Engineer: A loop tryptophan marks this site, alongside a helix and strands of the target, a DUF7508 domain-containing protein from unclassified Halobaculum. The binder is a nanobody, numbered sequentially.

Target: MPIQKRWTKATVENVESRVPEGKGVYELKSFGELVFVGYSRFLRRDLAEVVGRQTPNYFRFQRVEYPEEARRVAARHFDRFVETNGSRPRWNTERP

Starting binder: QVQLQQSGGGLVQAGGSLRLSCAASGRTSSIYATGWFRQAPGKEREFVGGIARIFEDATYADSVRGRFTISRDDAKATVYLQMNSLKPEDTAVYYCATGKSFFNLDLPELYDIWGQGTQVTVSS

Predicted structure:
Amino acid sequence: MPIQKRWTKATVENVESRVPEGKGVYELKSFGELVFVGYSRFLRRDLAEVVGRQTPNYFRFQRVEYPEEARRVAARHFDRFVETNGSRPRWNTERP
Amino acid sequence: QVQLQQSGGGLVQAGGSLRLSCAASGRTSSIYATGWFRQAPGKEREFVGGIARIFEDATYADSVRGRFTISRDDAKATVYLQMNSLKPEDTAVYYCATGKSFFNLDLPELYDIWGQGTQVTVSS
Repeated sequence: MPIQKRWTKATVENVESRVPEGKGVYELKSFGELVFVGYSRFLRRDLAEVVGRQTPNYFRFQRVEYPEEARRVAARHFDRFVETNGSRPRWNTERP
Repeated sequence: QVQLQQSGGGLVQAGGSLRLSCAASGRTSSIYATGWFRQAPGKEREFVGGIARIFEDATYADSVRGRFTISRDDAKATVYLQMNSLKPEDTAVYYCATGKSFFNLDLPELYDIWGQGTQVTVSS
């Protein structure tokens, strides 16, 4: 299953109000396209930094309990994107 | 402004190891990512690996994965490239660079400050 079905507008205010601190997977969207799939042990901290400095249009996330689960889930989402689109998300340097 | 000073490098036999350093000074809090690139004579500059401050793990080009390791020392504002199991094809001038993007670490156009380069020569 994908993470949250709905996209959240990428503002620092939305990160602070809607993202719990913790481990998970996140995705970023810009210009109508998913541009990044990643994982983090500190979702709120990292999403706040990303939104404030890299200005994606939207984000969504999924909490997980363990860091290795976060990596596996992110990798699965990445692989699905590549399978569908023929290339990695534009902001990903490599597979999670 | 940020300034980068590279050190390390030199001549080593195939199978050997070297450690390159990239020491930053100035407004180092503005550094979001550090990348390593290399350029052999007559070839285009290629990505070696990189690290962004929001990620725990570095990323690497396939040609060096498993042999090279990037680490950082935040207290010294220094990023290291540990190169093991060196091969003659690793011979190149190695550059570190810093930028303000957490993403696309393999794209040299996203880096705005570049080190002076250090020669690595791997003999057979």

Analyst: That tryptophan is the target's Trp91. All structures and outcomes here are computed, not measured. Each mutant is compared with the baseline, the best design so far. Replacements are in the binder, and the partners named belong to the target.

Engineer: What about Ser101Lys with Phe103Tyr, in CDR3? Ser101 hydrogen-bonds to Gln54, and Phe103 rests against Leu28, Phe36, Val50, Gln54 and Trp91.

Analyst: The pair is predicted to be strongly deleterious, with no reliable pose. That greasy patch may reject a hydroxyl, though the lysine could equally be responsible.

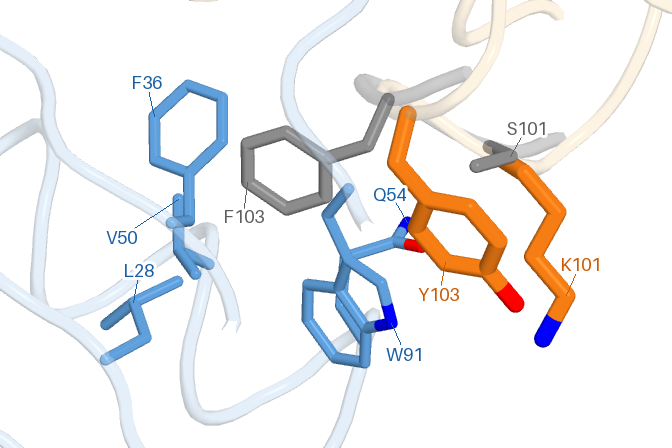
Phe103Tyr and Ser101Lys near Phe36, Gln54 and Trp91, with old side chains gray, new ones orange and target residues blue. In every panel, a dashed line is a polar contact in that particular model; the text goes by what most predictions agree on, which may be fewer bonds.

Engineer: And Phe103Tyr with Glu56Met and Asp106Pro? Glu56 in CDR2 salt-bridges Arg41, while Asp106 in CDR3 salt-bridges Arg88 and touches Thr93.

Analyst: Predicted binding is severely impaired, and the placement is uncertain. Removing two acids that pair with arginines is plausibly costly, so tyrosine cannot be blamed alone.

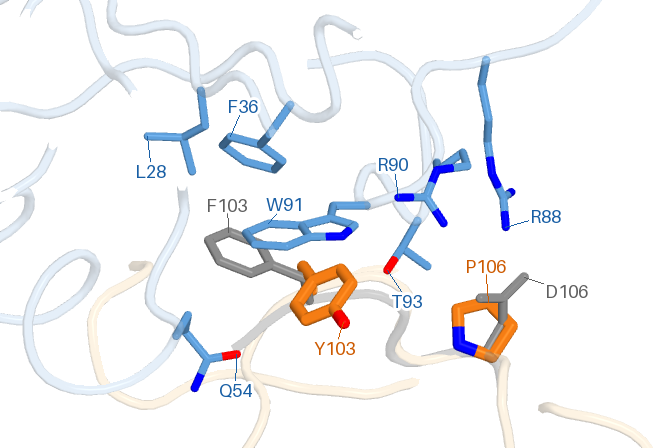
Phe103Tyr and Asp106Pro overlaid on the earlier pose, near Phe36, Arg88 and Trp91.

Engineer: Asp57Asn with Asn104Pro? Asp57 in CDR2 bonds to Tyr39 and Arg71. Asn104 in CDR3 touches Trp91 and hydrogen-bonds to Arg90, Trp91 and Thr93.

Analyst: This mutant is predicted to be beneficial and becomes the baseline. Asn57 has no steady partner, Pro104 keeps only the Trp91 packing, and Gln54 bonds to the backbone of binder residue 103 instead of 100 and 101. Proline may stiffen the loop usefully, but neither replacement is isolated.

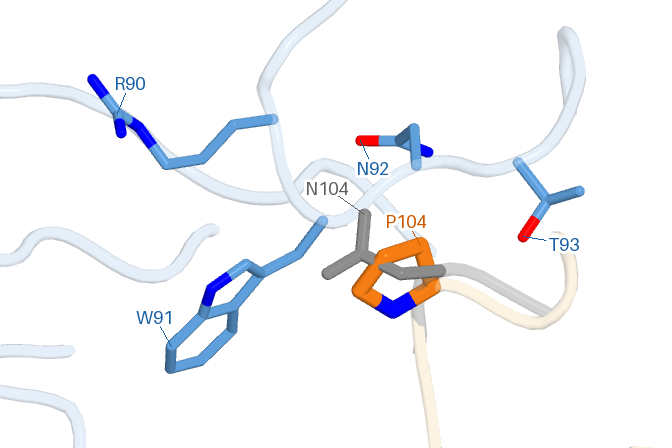
Asn104Pro beside Arg90, Trp91 and Thr93.

Engineer: Phe103Trp alone? The phenylalanine covers the hydrophobic patch and has that backbone bond to Gln54.

Analyst: It is predicted to impair binding greatly, leaving no dependable pose. The larger ring may not fit with the binder's surrounding residues as they stand.

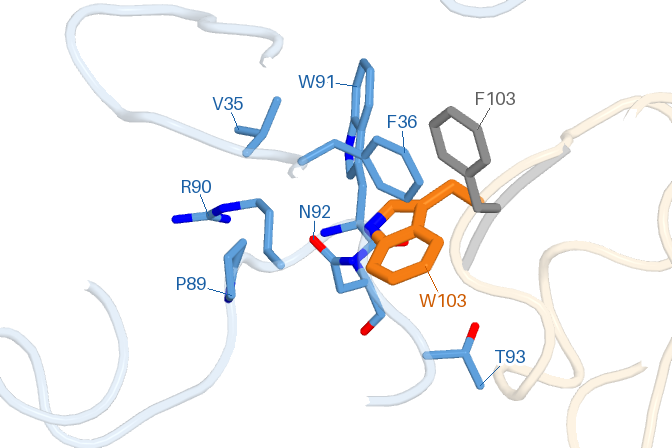
Phe103Trp overlaid on the earlier pose, near Phe36 and Trp91.

Engineer: Glu56Thr with Lys100Ser? Glu56 pairs with Arg41, and Lys100 in CDR3 only grazes Arg53.

Analyst: The prediction is plainly deleterious. Ser100 gains hydrogen bonds to Arg53, but Thr56 holds nothing steadily. Losing the salt bridge probably outweighs the gain.

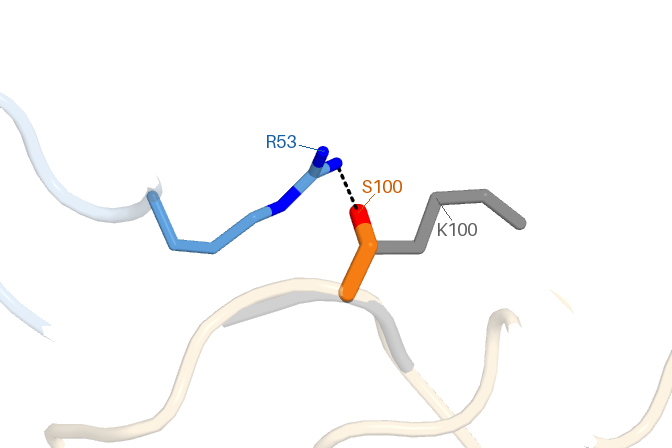
Lys100Ser beside Arg53.

Engineer: Tyr32Leu, in CDR1? The tyrosine lies against Arg53 and hydrogen-bonds to it.

Analyst: Leucine is predicted to improve binding and joins the baseline. It keeps the packing without the hydrogen bond. Arginine's aliphatic stem can suit a nonpolar neighbor, though the contacts don't explain the gain.

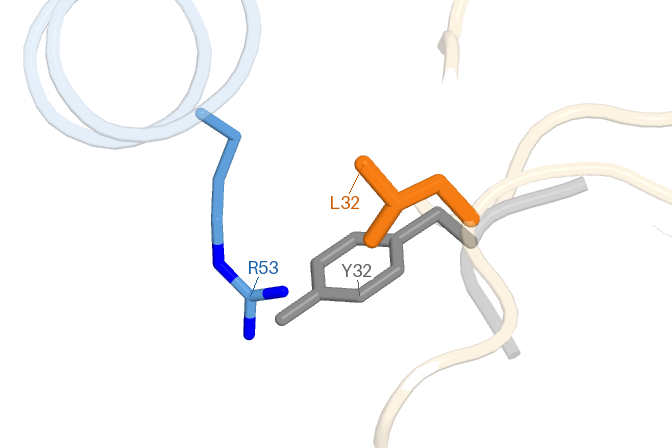
Tyr32Leu beside Arg53.

Engineer: Pro104Gly? The proline sits against Trp91.

Analyst: This one is predicted to be highly deleterious. Gly104 makes a backbone bond to Trp91, and binder Ser29 and Ser101 gain bonds, but the ring packing and Phe103's bond to Gln54 disappear. Packing and rigidity seem to matter more here than added hydrogen bonds.

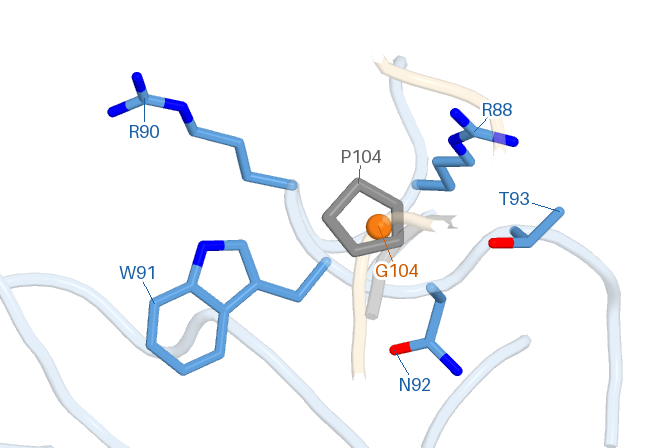
Pro104Gly near Arg90, Trp91 and Thr93.

Engineer: Ile54Thr, in CDR2? The isoleucine leans on Glu49 in the target's helix.

Analyst: Binding is predicted to be sharply impaired. Threonine still touches Glu49, so the contacts offer little explanation. A smaller, more polar side chain may cover the helix less well.

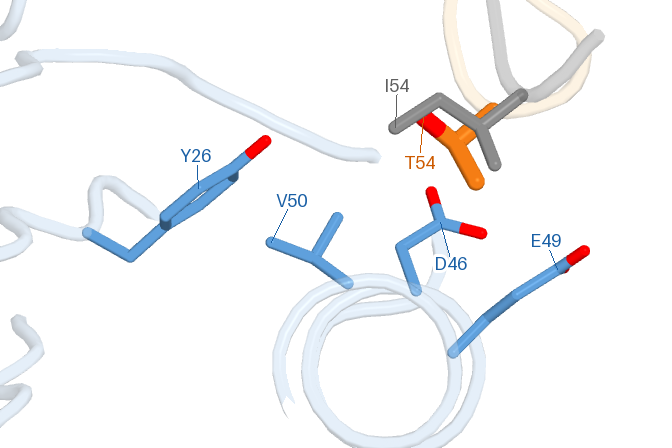
Ile54Thr near Tyr26, Asp46, Glu49 and Val50.

Engineer: Ser29Asp, Thr59Ser and Phe103Trp together? Ser29 in CDR1 brushes Arg53, Thr59 in CDR2 touches Thr93 and bonds to Glu94, and Phe103 covers the hydrophobic patch.

Analyst: They are predicted to be very deleterious, with no trustworthy pose. Tryptophan may again fit poorly, but the three effects cannot be separated.

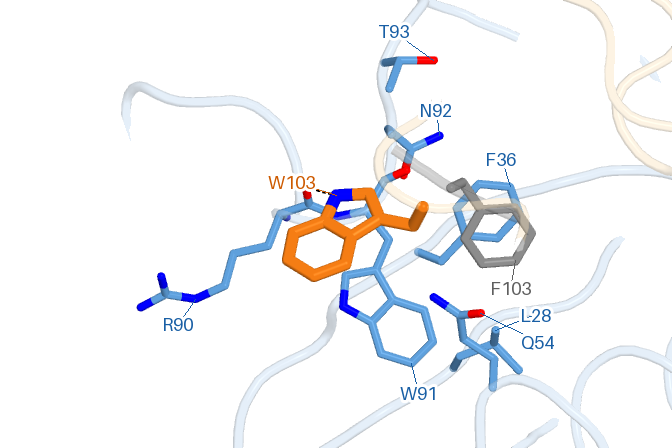
Phe103Trp near Leu28, Phe36 and Trp91.

Engineer: And Thr59Ser and Phe103Trp with Phe55Gly? Phe55 in CDR2 touches Phe36, as Phe103 does.

Analyst: That combination is predicted to be beneficial, and all three enter the baseline. Trp103 lies against Phe36, Val50 and Trp91, Ser59 keeps threonine's contacts, and Gly55 only skims Asp46. Binder Glu56 adds packing on Arg41, and binder Asn57 bonds to Tyr39. Removing one ring beside Phe36 may make room for a larger one, which would explain tryptophan's earlier results.

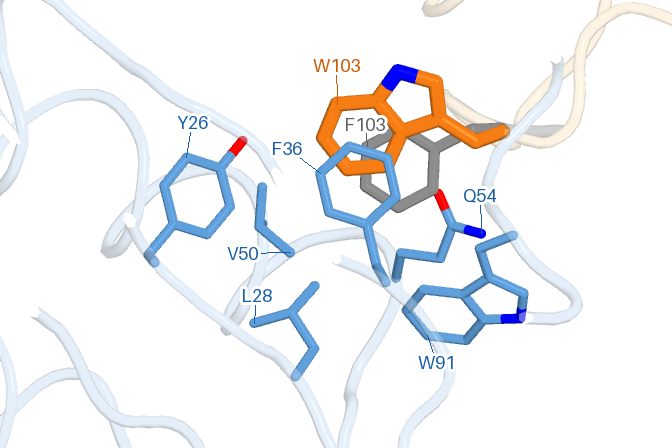
Phe103Trp near Phe36, Val50 and Trp91.

Engineer: What if Ser59Thr and Trp103Phe reverse two of those? Ser59 meets Thr93 and Glu94, and Trp103 meets Phe36, Val50, Gln54 and Trp91.

Analyst: The reversal is predicted to impair binding, although the partners stay the same. So Gly55 alone doesn't account for the full gain. Tryptophan may fill the space better, but serine could contribute.

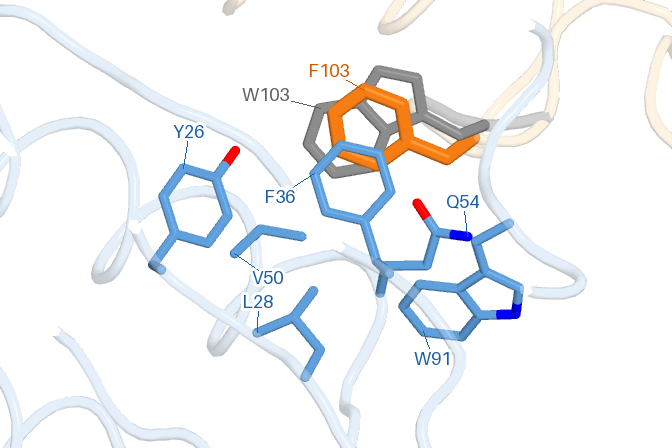
Trp103Phe near Phe36, Val50 and Trp91.

Engineer: Ser30Thr, Glu56Gly and Leu105Phe? Ser30 in CDR1 grazes Arg53, Glu56 contacts Tyr39 and Arg41, and Leu105 in CDR3 holds Thr93 through packing and a backbone bond.

Analyst: A strongly deleterious effect is predicted, and no clear pose emerges. The missing salt bridge is one suspect, and extra bulk beside Thr93 another.

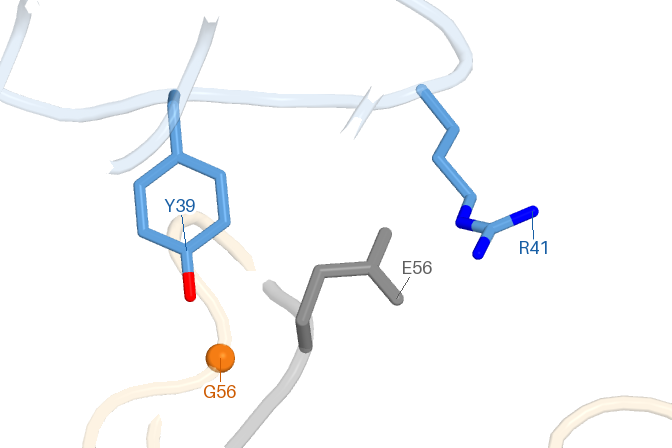
Glu56Gly near Tyr39 and Arg41.

Engineer: Glu56Gln with Phe102Tyr? Glu56 pairs with Arg41. Phe102 in CDR3 lies along Glu49, Val50 and Arg53, with a backbone bond to Gln54.

Analyst: These are predicted to impair binding heavily. Tyr102 keeps its partners and adds a hydrogen bond to Glu49, whereas Gln56 retains only Tyr39. That suggests the charge at 56 matters, without clearing tyrosine.

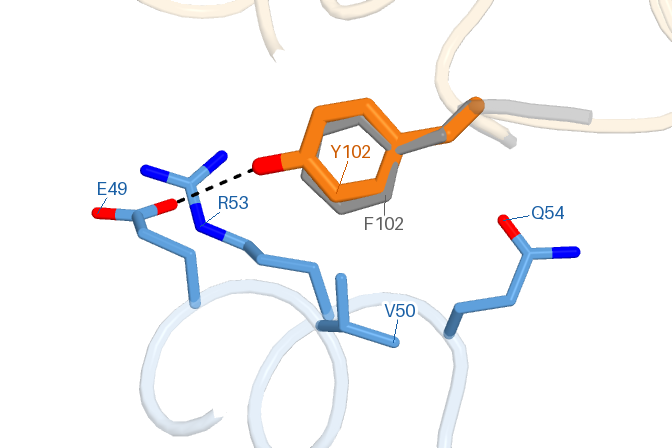
Phe102Tyr beside Glu49, Val50, Arg53 and Gln54.

Engineer: Leu32Tyr, Ile54Arg and Phe102Gln? All three old residues touch the helix, between Glu49 and Gln54.

Analyst: The mutant is predicted to be severely deleterious, lacking a credible pose. It probably sacrifices nonpolar cover of the helix, and it undoes the favorable leucine.

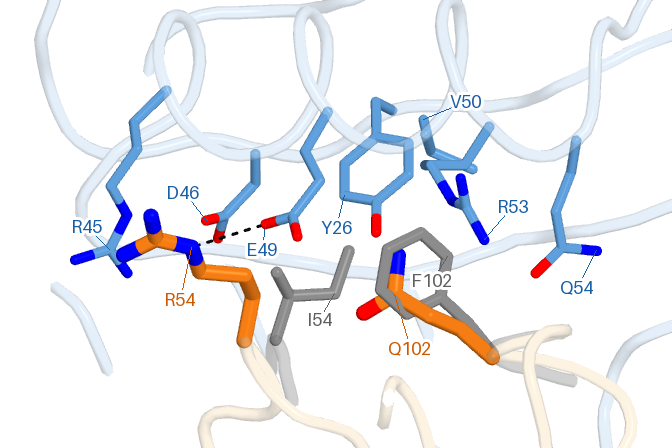
Ile54Arg and Phe102Gln near Asp46, Glu49, Val50 and Arg53.

Engineer: Asp106Ser alone? The aspartate pairs with Arg88 and touches Thr93.

Analyst: Serine is predicted to impair binding greatly. It hardly reaches Thr93 and loses Arg88, and new packing of binder Phe102 on Gln54 doesn't compensate. This single replacement points to the salt bridge's importance.

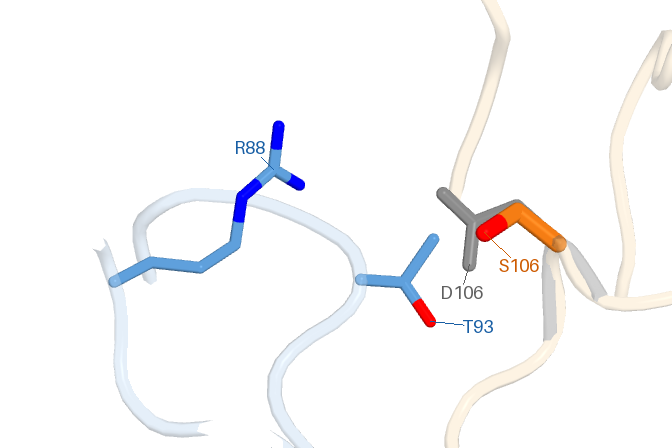
Asp106Ser near Arg88 and Thr93.

Engineer: Ser59Lys, Ser101His and Trp103Arg? Ser59 bonds to Glu94, Ser101 brushes Gln54, and Trp103 occupies the hydrophobic patch.

Analyst: The predicted effect is highly deleterious, with the pose unresolved. Burying a charge among nonpolar residues is a likely cause, though it isn't isolated.

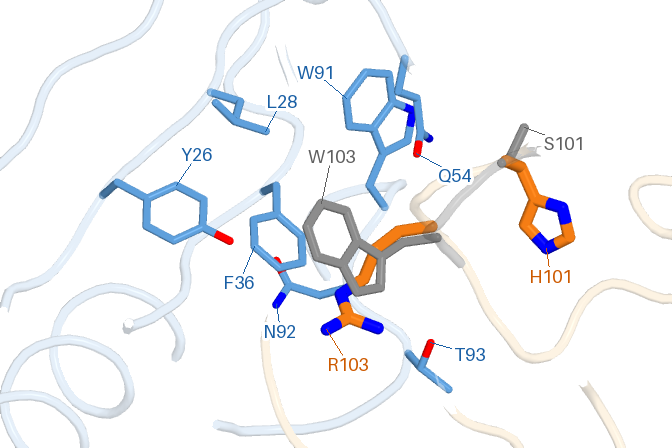
Trp103Arg and Ser101His overlaid on the earlier pose, near Phe36, Gln54 and Trp91.

Engineer: Gly55Arg with Ser59Leu? Gly55 skims Asp46, and Ser59 meets Thr93 and Glu94.

Analyst: Predicted binding is badly impaired, with no settled pose. Arginine may refill the space glycine opened, and leucine has no hydroxyl to offer Glu94.

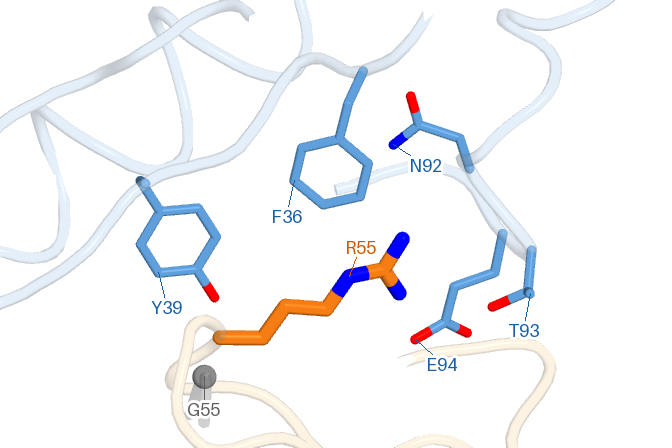
Gly55Arg near Phe36, Tyr39 and Glu94.

Engineer: Asn57Leu? The asparagine hydrogen-bonds to Tyr39.

Analyst: Leucine is predicted to be strongly deleterious, and no reliable pose remains. Aspartate and asparagine can both bond to Tyr39, so this position appears to need polarity.

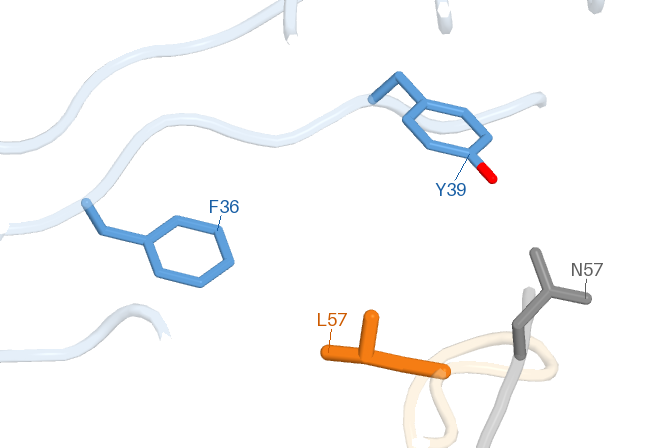
Asn57Leu overlaid on the earlier pose, near Phe36 and Tyr39.

Engineer: Which design comes out best?

Analyst: The baseline carrying Tyr32Leu, Phe55Gly, Asp57Asn, Thr59Ser, Phe103Trp and Asn104Pro. It is predicted to improve binding greatly over the start, with a confidently modelled interface.

Final binder: QVQLQQSGGGLVQAGGSLRLSCAASGRTSSILATGWFRQAPGKEREFVGGIARIGENASYADSVRGRFTISRDDAKATVYLQMNSLKPEDTAVYYCATGKSFWPLDLPELYDIWGQGTQVTVSS

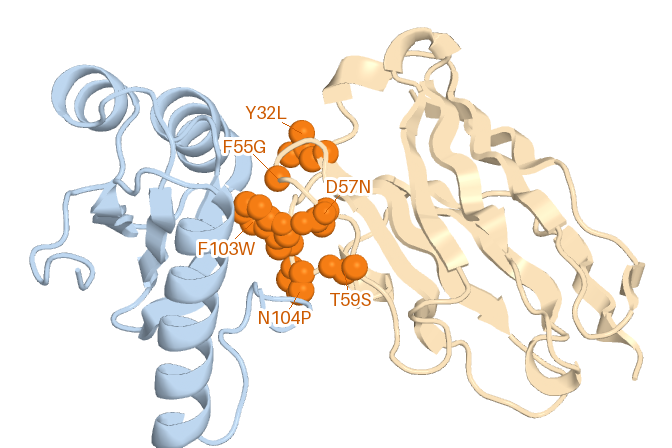
The final complex, with the target pale blue, the binder pale orange and changed side chains as orange spheres.

Engineer: So what does this target want?

Analyst: The predictions favor an aromatic at binder position 103 against the target's Phe36, Val50 and Trp91, with tryptophan favored only alongside Gly55 and Ser59. They favor proline at 104 against Trp91, and nonpolar Leu32, Ile54 and Phe102 along the target's helix. Around that core they favor acids at 56 and 106 facing Arg41 and Arg88, a polar residue at 57 for Tyr39, and a small hydroxyl at 59 for Glu94. They disfavor removing those acids, loosening position 104, combining large residues at 55 with Trp103, and trading packing or salt bridges for extra hydrogen bonds.